Side-chain preferences of a minibinder against ribosomal protein bL21

An arginine projecting from a strand was the most distinctive residue of the site on the target, the bacterial large ribosomal subunit protein bL21. It offered both a positive charge and a long stem to pack against, and it shared the strand surface with a glutamine and a patch of leucines and valines. Variants of a 90-residue helical minibinder were ranked against this site. All structures and outcomes were computed rather than measured, with each effect drawn from a comparison of predicted interfaces.

Target sequence: MAYAVFKTGGKQYRVQAGDQIDVEKLVADVDSEISFDEVLLVNDGSTTKVGAPVVEGATVKAKVVDQFRGKKGIAFKFKRRKGYHKTKGYRRHLTKLEIVSVA

Starting binder sequence: NEELFDRMEREFMRYVRERMGVGERRLDYYYDLLLDSMIALMAAIEANPDPTERDLVRALRREIPARHERLIRFSARTFLRILRELRAAQ

Backbone model:
């Protein structure tokens, strides 16, 4: 089937229609639709177009499924003053997308 | 064509996890490298449908940092093997 590689939030994702992926937080309401223009590669089922760096005219459309926080990561911080070092946990804000179409 | 990407993804990520011992927190980074690599490799075979392994290594070196030289060589070799297997099965 058709697939594409697109870029958002500084990361790349390979997708087909119907996939669910978690991306860096986007400002959008749940159930809204977003179009992504930074498409780096698209395959229509038979022919591959490779961007240089972007495939002109290609779009990935997705629906926002959820806005959530991802798994806890570990951040180490060094405090300049003596006697205090603490490992701090944090979670990234993520947006879950369902891929509507790639073309 | 989709089979090429699928097989390459499996082999690449397997190599990253098992041979390089990369932990789960860093897998996102290597997945981005996989996608960068696939874009470069697909562009290379578009320009030259019958590349040598050396051609593919050169294409990857243009895009992938030199500190990943072993992964570059693995990727070129593995991509070419899969490409040839799929063409032979047609």
């Amino acid at each position: 089937m058709a697939y594409a590689v697109f870029k958002t939030g500084g990361k790349q994702y390979r997708v087909q229609a119907g996939d669910q992926i978690d991306v860096e937080k986007l400002v959008a309401d749940v159930d809204s639709e977003i179009s992504f223009d930074e498409v780096l590669l698209v395959n229509d089922g038979s022919t591959t177009k490779v961007g240089a760096p972007v495939v002109e005219g290609a779009t990935v459309k997705a629906k926002v499924v959820d806005q959530f926080r991802g798994k806890k990561g570990i951040a180490f911080k060094f405090k300049r003053r003596k006697g205090y070092h603490k490992t701090k946990g944090y979670r990234r804000h993520l947006t879950k997308l369902e891929i509507v179409s790639v073309a | 064509n989709e089979e090429l990407f699928d097989r390459m993804e499996r082999e690449f990520m397997r190599y990253v996890r098992e041979r390089m011992g990369v932990g789960e927190r860093r897998l996102d980074y290597y997945y981005d490298l996989l996608l960068d690599s696939m874009i470069a490799l697909m562009a290379a075979i578009e320009a030259n449908p019958d590349p040598t392994e050396r051609d593919l290594v050169r294409a990857l070196r243009r895009e992938i940092p030199a500190r990943h030289e072993r992964l570059i060589r693995f990727s070129a070799r593995t991509f070419l093997r899969i490409l040839r297997e799929l063409r032979a099965a047609q």

In the starting model, binder helix 1 met that arginine, target R14, through salt bridges from D6 and E9, while binder F5 lay against target Y3, V5 and R14. Along helix 2, binder D28 paired with target K11 and R92, and binder D32 and D36 hydrogen-bonded to target Q12. Binder L35 rested on target V5, Q12 and Y13, and binder I39 and M42 covered the patch around target L40 and L41. Each round was compared with the parent sequence, meaning the best design up to that point.

Round 1 combined R25→Y with D36→P and came out far behind in the prediction. Binder R25 had only grazed target I74, whereas D36 had hydrogen-bonded to target Q12, and the variant could not be placed reliably. Proline cannot make that bond and tends to disrupt helices, which made it the likelier cause, although the edits were not separated.

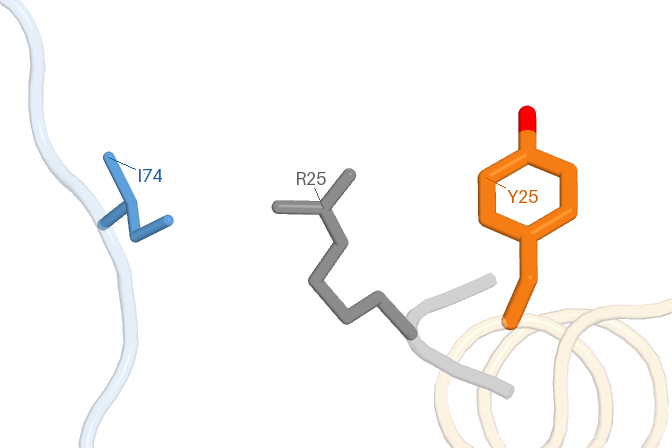
R25→Y overlaid on the parent pose near target I74, with the old side chain in gray, the new one in orange and the target in blue. Here and below, any dashes link polar atoms that lie close in one sampled model; the text follows the consensus of the predictions, so the two can differ.

In round 2, F5→M was predicted to be strongly deleterious. The phenylalanine on helix 1 had packed against target Y3, V5 and R14, and methionine yielded no dependable complex. A flexible chain, though still hydrophobic, probably could not replace a flat ring beside a tyrosine and an arginine.

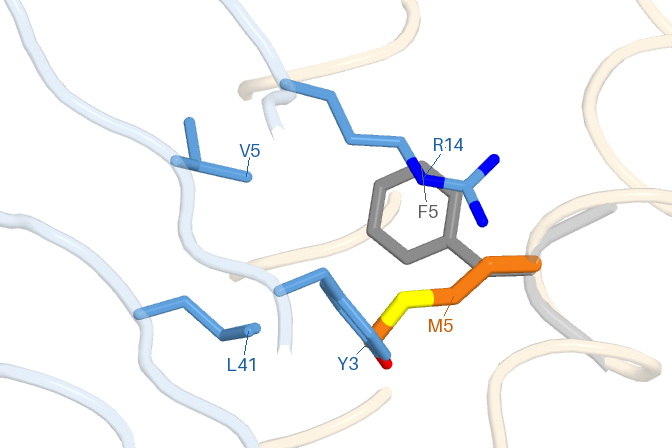
F5→M overlaid on the parent pose, with target Y3, V5, R14 and L41.

M42→Q, in round 3, fell far behind in the prediction. Binder M42 had rested on target L41, and with glutamine the binder's position became uncertain. The two side chains are similar in length, so the likely problem was a polar amide facing a nonpolar surface.

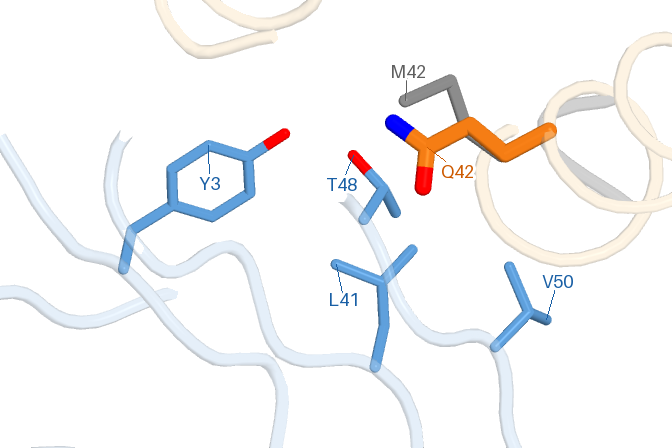
M42→Q overlaid on the parent pose, with target Y3, L41, T48 and V50.

Round 4 introduced E9→Y, with a large deleterious effect in the prediction. The edit removed a salt bridge from helix 1 to target R14, and no trustworthy arrangement emerged. Both the lost charge and the added bulk may have contributed.

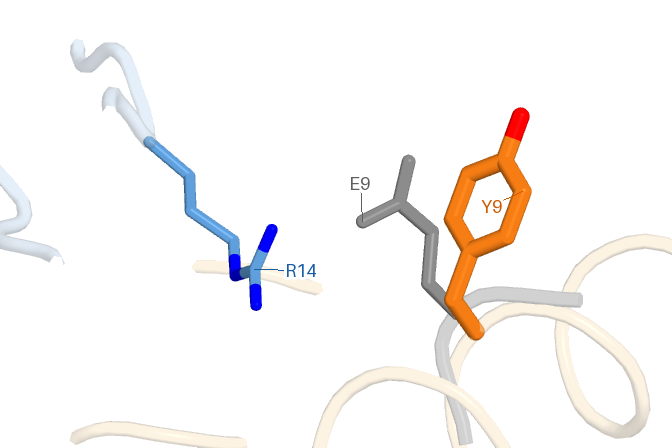
E9→Y beside target R14.

At the same position, E9→N came out behind the parent sequence in round 5, though by less than tyrosine had. Asparagine is short and neutral, so it too gave up the salt bridge to target R14, and the modelled docking was again unreliable. Together these rounds suggested that the arginine favored a negative partner here.

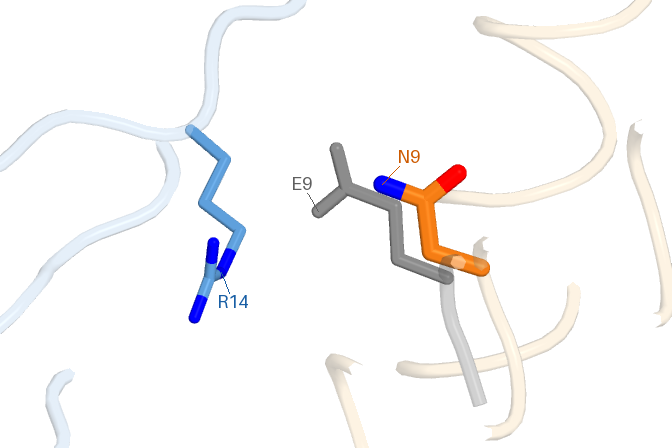
E9→N beside target R14.

The prediction for round 6 put L35→Y far behind. Binder L35 had sat against target V5, Q12 and Y13, and the variant had no well-defined placement. A larger, rigid ring may have been hard to accommodate where helix 2 lay close to the strands.

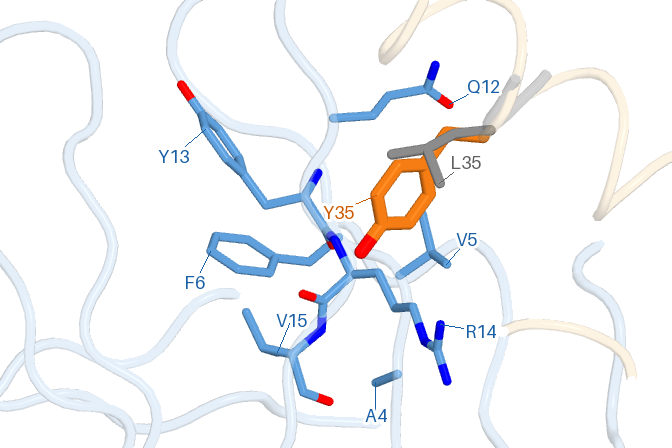
L35→Y overlaid on the parent pose, with target residues including V5, Q12, Y13 and R14.

Round 7 tested D32→S, which was predicted to be deleterious. Binder D32 had hydrogen-bonded to the backbone of target Q12 and had also engaged that residue through its own backbone. Serine still bonded to Q12, but the backbone interactions disappeared, perhaps leaving the helix less precisely aligned with the strand.

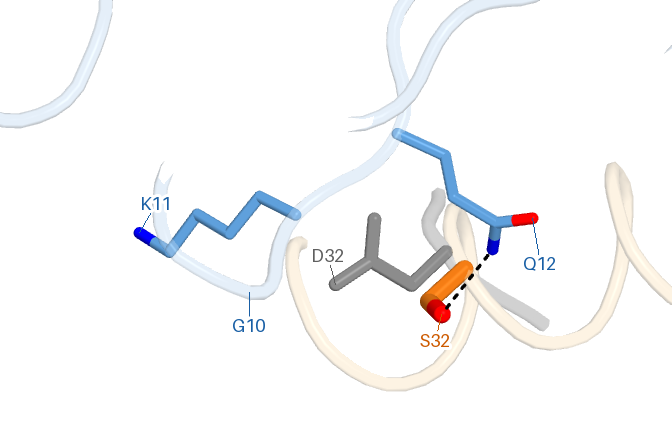
D32→S with target G10, K11 and Q12.

In round 8, I39→V came out far behind in the prediction. The isoleucine had packed on target L40 and L41, and with valine the complex could not be modelled with confidence. Valine is only one carbon smaller, which suggested that this hydrophobic patch needed the full reach of isoleucine.

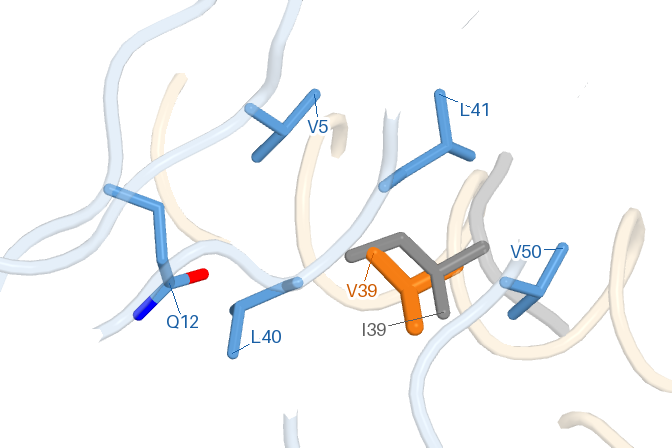
I39→V with target V5, Q12, L40, L41 and V50.

E46→W was predicted in round 9 to be strongly deleterious. Binder E46, further along helix 2, had only brushed target V50, yet the variant found no convincing position. Losing so slight a contact explained little, and the bulk of tryptophan was the more plausible cause.

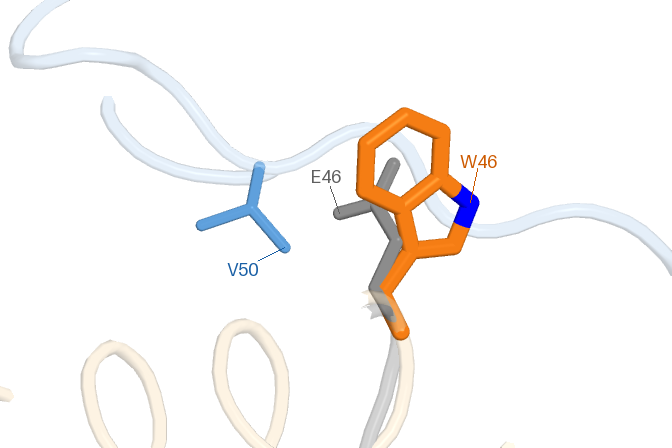
E46→W overlaid on the parent pose near target V50.

Round 10 made the edit E63→K, which came out ahead in the prediction. Neither residue at this helix 3 position kept a consistent contact with the target, so the contacts did not explain the gain. The charge reversal may have acted through the binder's own fold or overall charge. K63 was carried forward in the parent sequence.

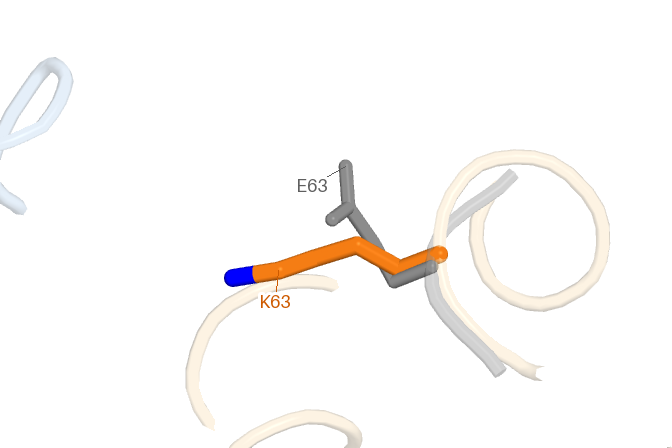
E63→K, with no target residue near enough to be drawn.

Round 11 paired L35→Y with M42→F, and the combination was predicted to be deleterious. Binder Y35 retained the leucine's contacts with target V5, Q12 and Y13 and added R14, while F42 kept target L41 and added T48. Elsewhere, binder A43 lost its packing on target V50. The larger rings touched more of the target but may have shifted the helix from its preferred seat.

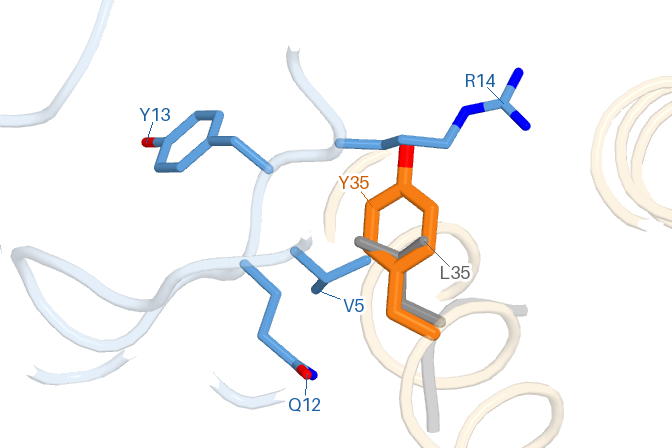
L35→Y in the paired variant, with target V5, Q12, Y13 and R14.

With D32→P, round 12 landed far behind in the prediction. The hydrogen bond from the binder backbone to target Q12 gave way to a marginal touch, and binder L35 lost contact with target Y13. Proline lacks a backbone amide hydrogen and probably distorted this stretch of helix 2.

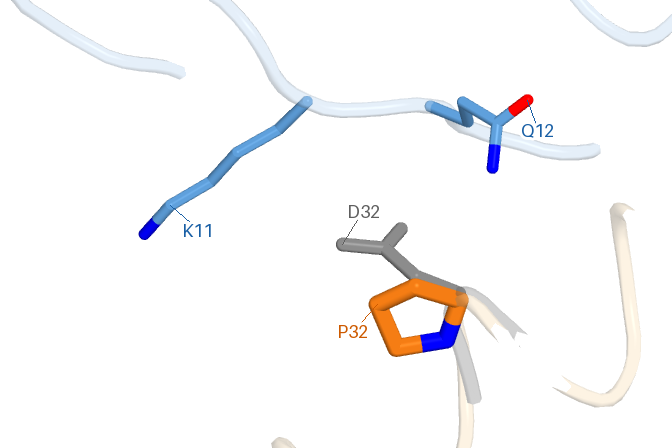
D32→P with target K11 and Q12.

Round 13 applied L35→Y alone to the parent sequence carrying K63, and the predicted effect was strongly deleterious. The leucine's packing on target V5, Q12 and Y13 was replaced by no reliable interface. Comparison with round 11 implied that F42 had softened the cost of Y35, without showing whether it would help alongside leucine.

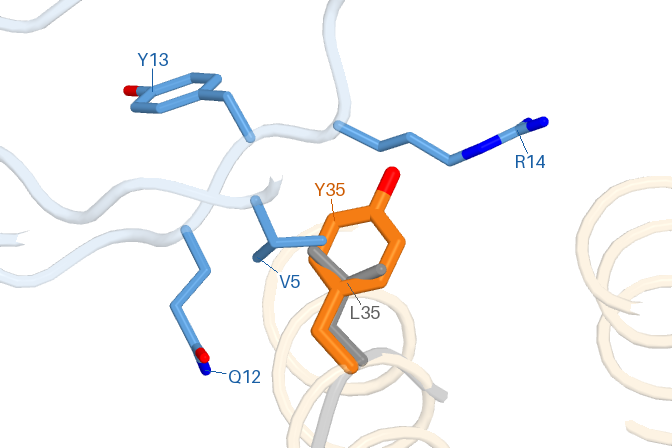
L35→Y as a single edit, with target V5, Q12, Y13 and R14.

In round 14, E46→N was predicted to be beneficial. Where glutamate had merely skimmed target V50, asparagine hydrogen-bonded to the backbone of target T48, and binder M42 gained packing on T48 as well. A compact amide, able to donate a hydrogen bond, apparently suited this edge of the site better than glutamate or bulky tryptophan. N46 joined K63 in the parent sequence.

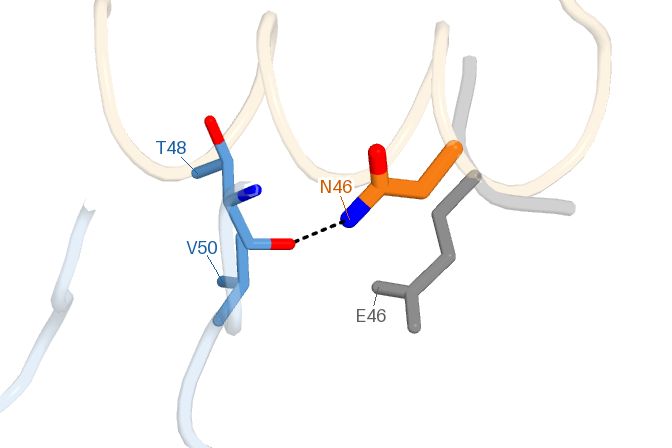
E46→N with target T48 and V50.

E2→F and F5→Q together left round 15 far behind in the prediction. Binder E2, in the opening loop, had packed on target Y3 and hydrogen-bonded to Q16, while F5 had covered target Y3, V5 and R14. The variant's placement was unresolved. Loss of the F5 ring could have been enough, judging from round 2, but the share of E2→F remained unknown.

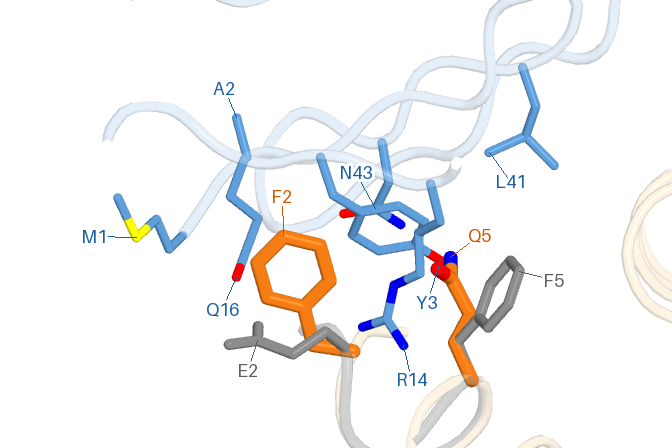
E2→F and F5→Q overlaid on the parent pose, with target residues including Y3, R14 and Q16.

Round 16 combined R25→F with L35→F and was predicted to be highly deleterious. Binder R25 had made only glancing contact with target I74, whereas L35 had been seated on target V5, Q12 and Y13. No credible complex was obtained. The result fitted the poor tolerance of a ring at position 35, although a cost from replacing R25 could not be excluded.

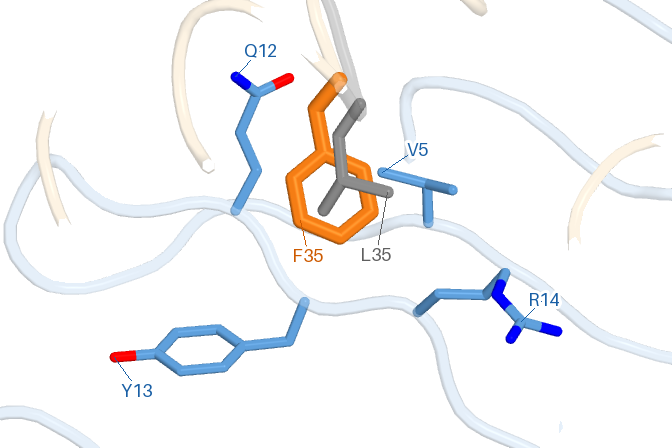
L35→F with target V5, Q12, Y13 and R14.

In round 17, D32→Q and D36→T came out ahead in the prediction. Binder Q32 preserved the backbone interactions with target Q12, added further hydrogen bonding to it, and packed on target K11 and Q12. Binder T36 bonded to Q12 much as aspartate had. The longer, neutral glutamine may have fitted the strand well enough to offset losses elsewhere, as binder D28 parted from target R92 and binder L35 from target V5. Both edits entered the parent sequence.

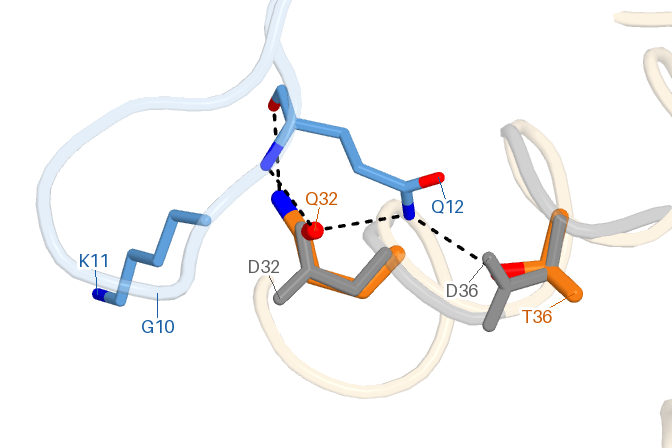
D32→Q and D36→T with target G10, K11 and Q12.

The reversion T36→D, in round 18, was predicted to be neutral. Either side chain hydrogen-bonded to target Q12, although the backbone of binder Q32 lost its bond to that residue in the variant. This pointed to D32→Q as the main source of the preceding gain. The parent sequence kept T36.

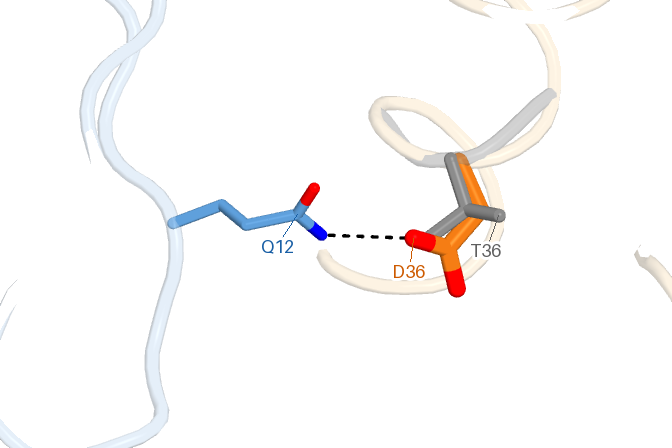
T36→D beside target Q12.

Round 19 brought together D28→F and T36→S, which came out about level with the parent sequence in the prediction. Binder F28 exchanged the salt bridge to target K11 for packing on K11 and Y13, and S36 maintained the bond to target Q12. Binder Y31 also gained a hydrogen bond to the backbone of target R14, and L35 regained target V5. The new contacts may simply have balanced the lost charge pair, and neither edit was retained.

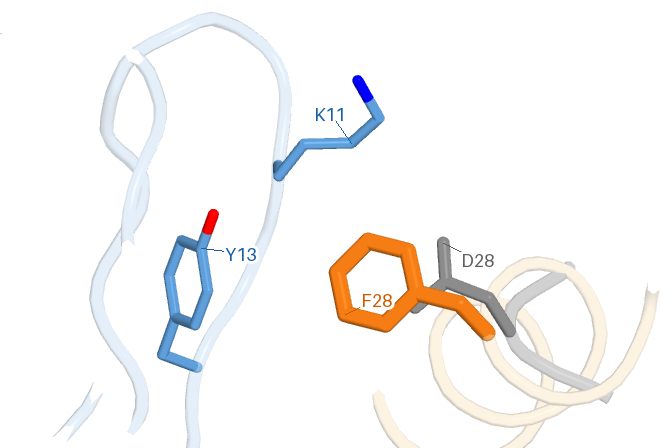
D28→F with target K11 and Y13.

The best design overall was that of round 17. It carried D32→Q, D36→T, E46→N and E63→K, came out far ahead of the starting design, and had a confidently predicted interface.

Final binder sequence: NEELFDRMEREFMRYVRERMGVGERRLDYYYQLLLTSMIALMAAINANPDPTERDLVRALRRKIPARHERLIRFSARTFLRILRELRAAQ

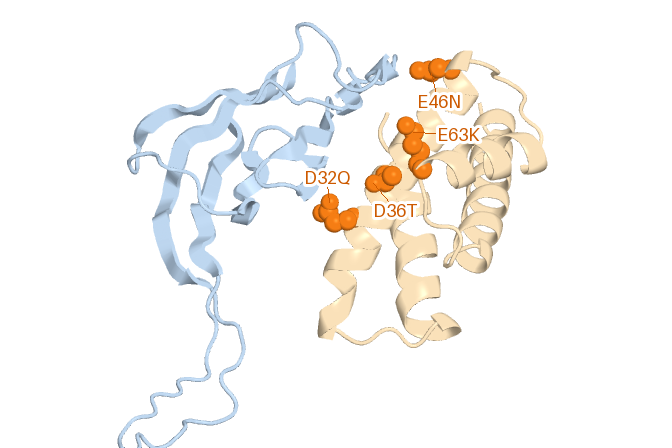
The final complex, with the target in pale blue, the binder in pale orange and the side chains that differ from the start as orange spheres.

Taken together, the predictions favored a closely fitted hydrophobic center. On the binder, this meant an aromatic F5 against target Y3, V5 and R14, a leucine at position 35 against target Q12 and Y13, an isoleucine at 39 over target V5, L40 and L41, and a nonpolar M42 against target L41 and T48. Around that center they favored an acidic E9, alongside D6, facing target R14, a glutamine at 32 to engage target K11 and Q12, and an asparagine at 46 to reach the backbone of target T48. Lysine was preferred to glutamate at binder position 63, away from the interface.

Binder position 36 accepted threonine or aspartate as a partner for target Q12, and serine there was tolerated together with phenylalanine at 28. The predictions argued against proline in helix 2, aromatic rings at 35, tryptophan at 46, serine at 32, a shorter side chain at 39, a polar one at 42, and removal of either the ring at 5 or the charge at 9.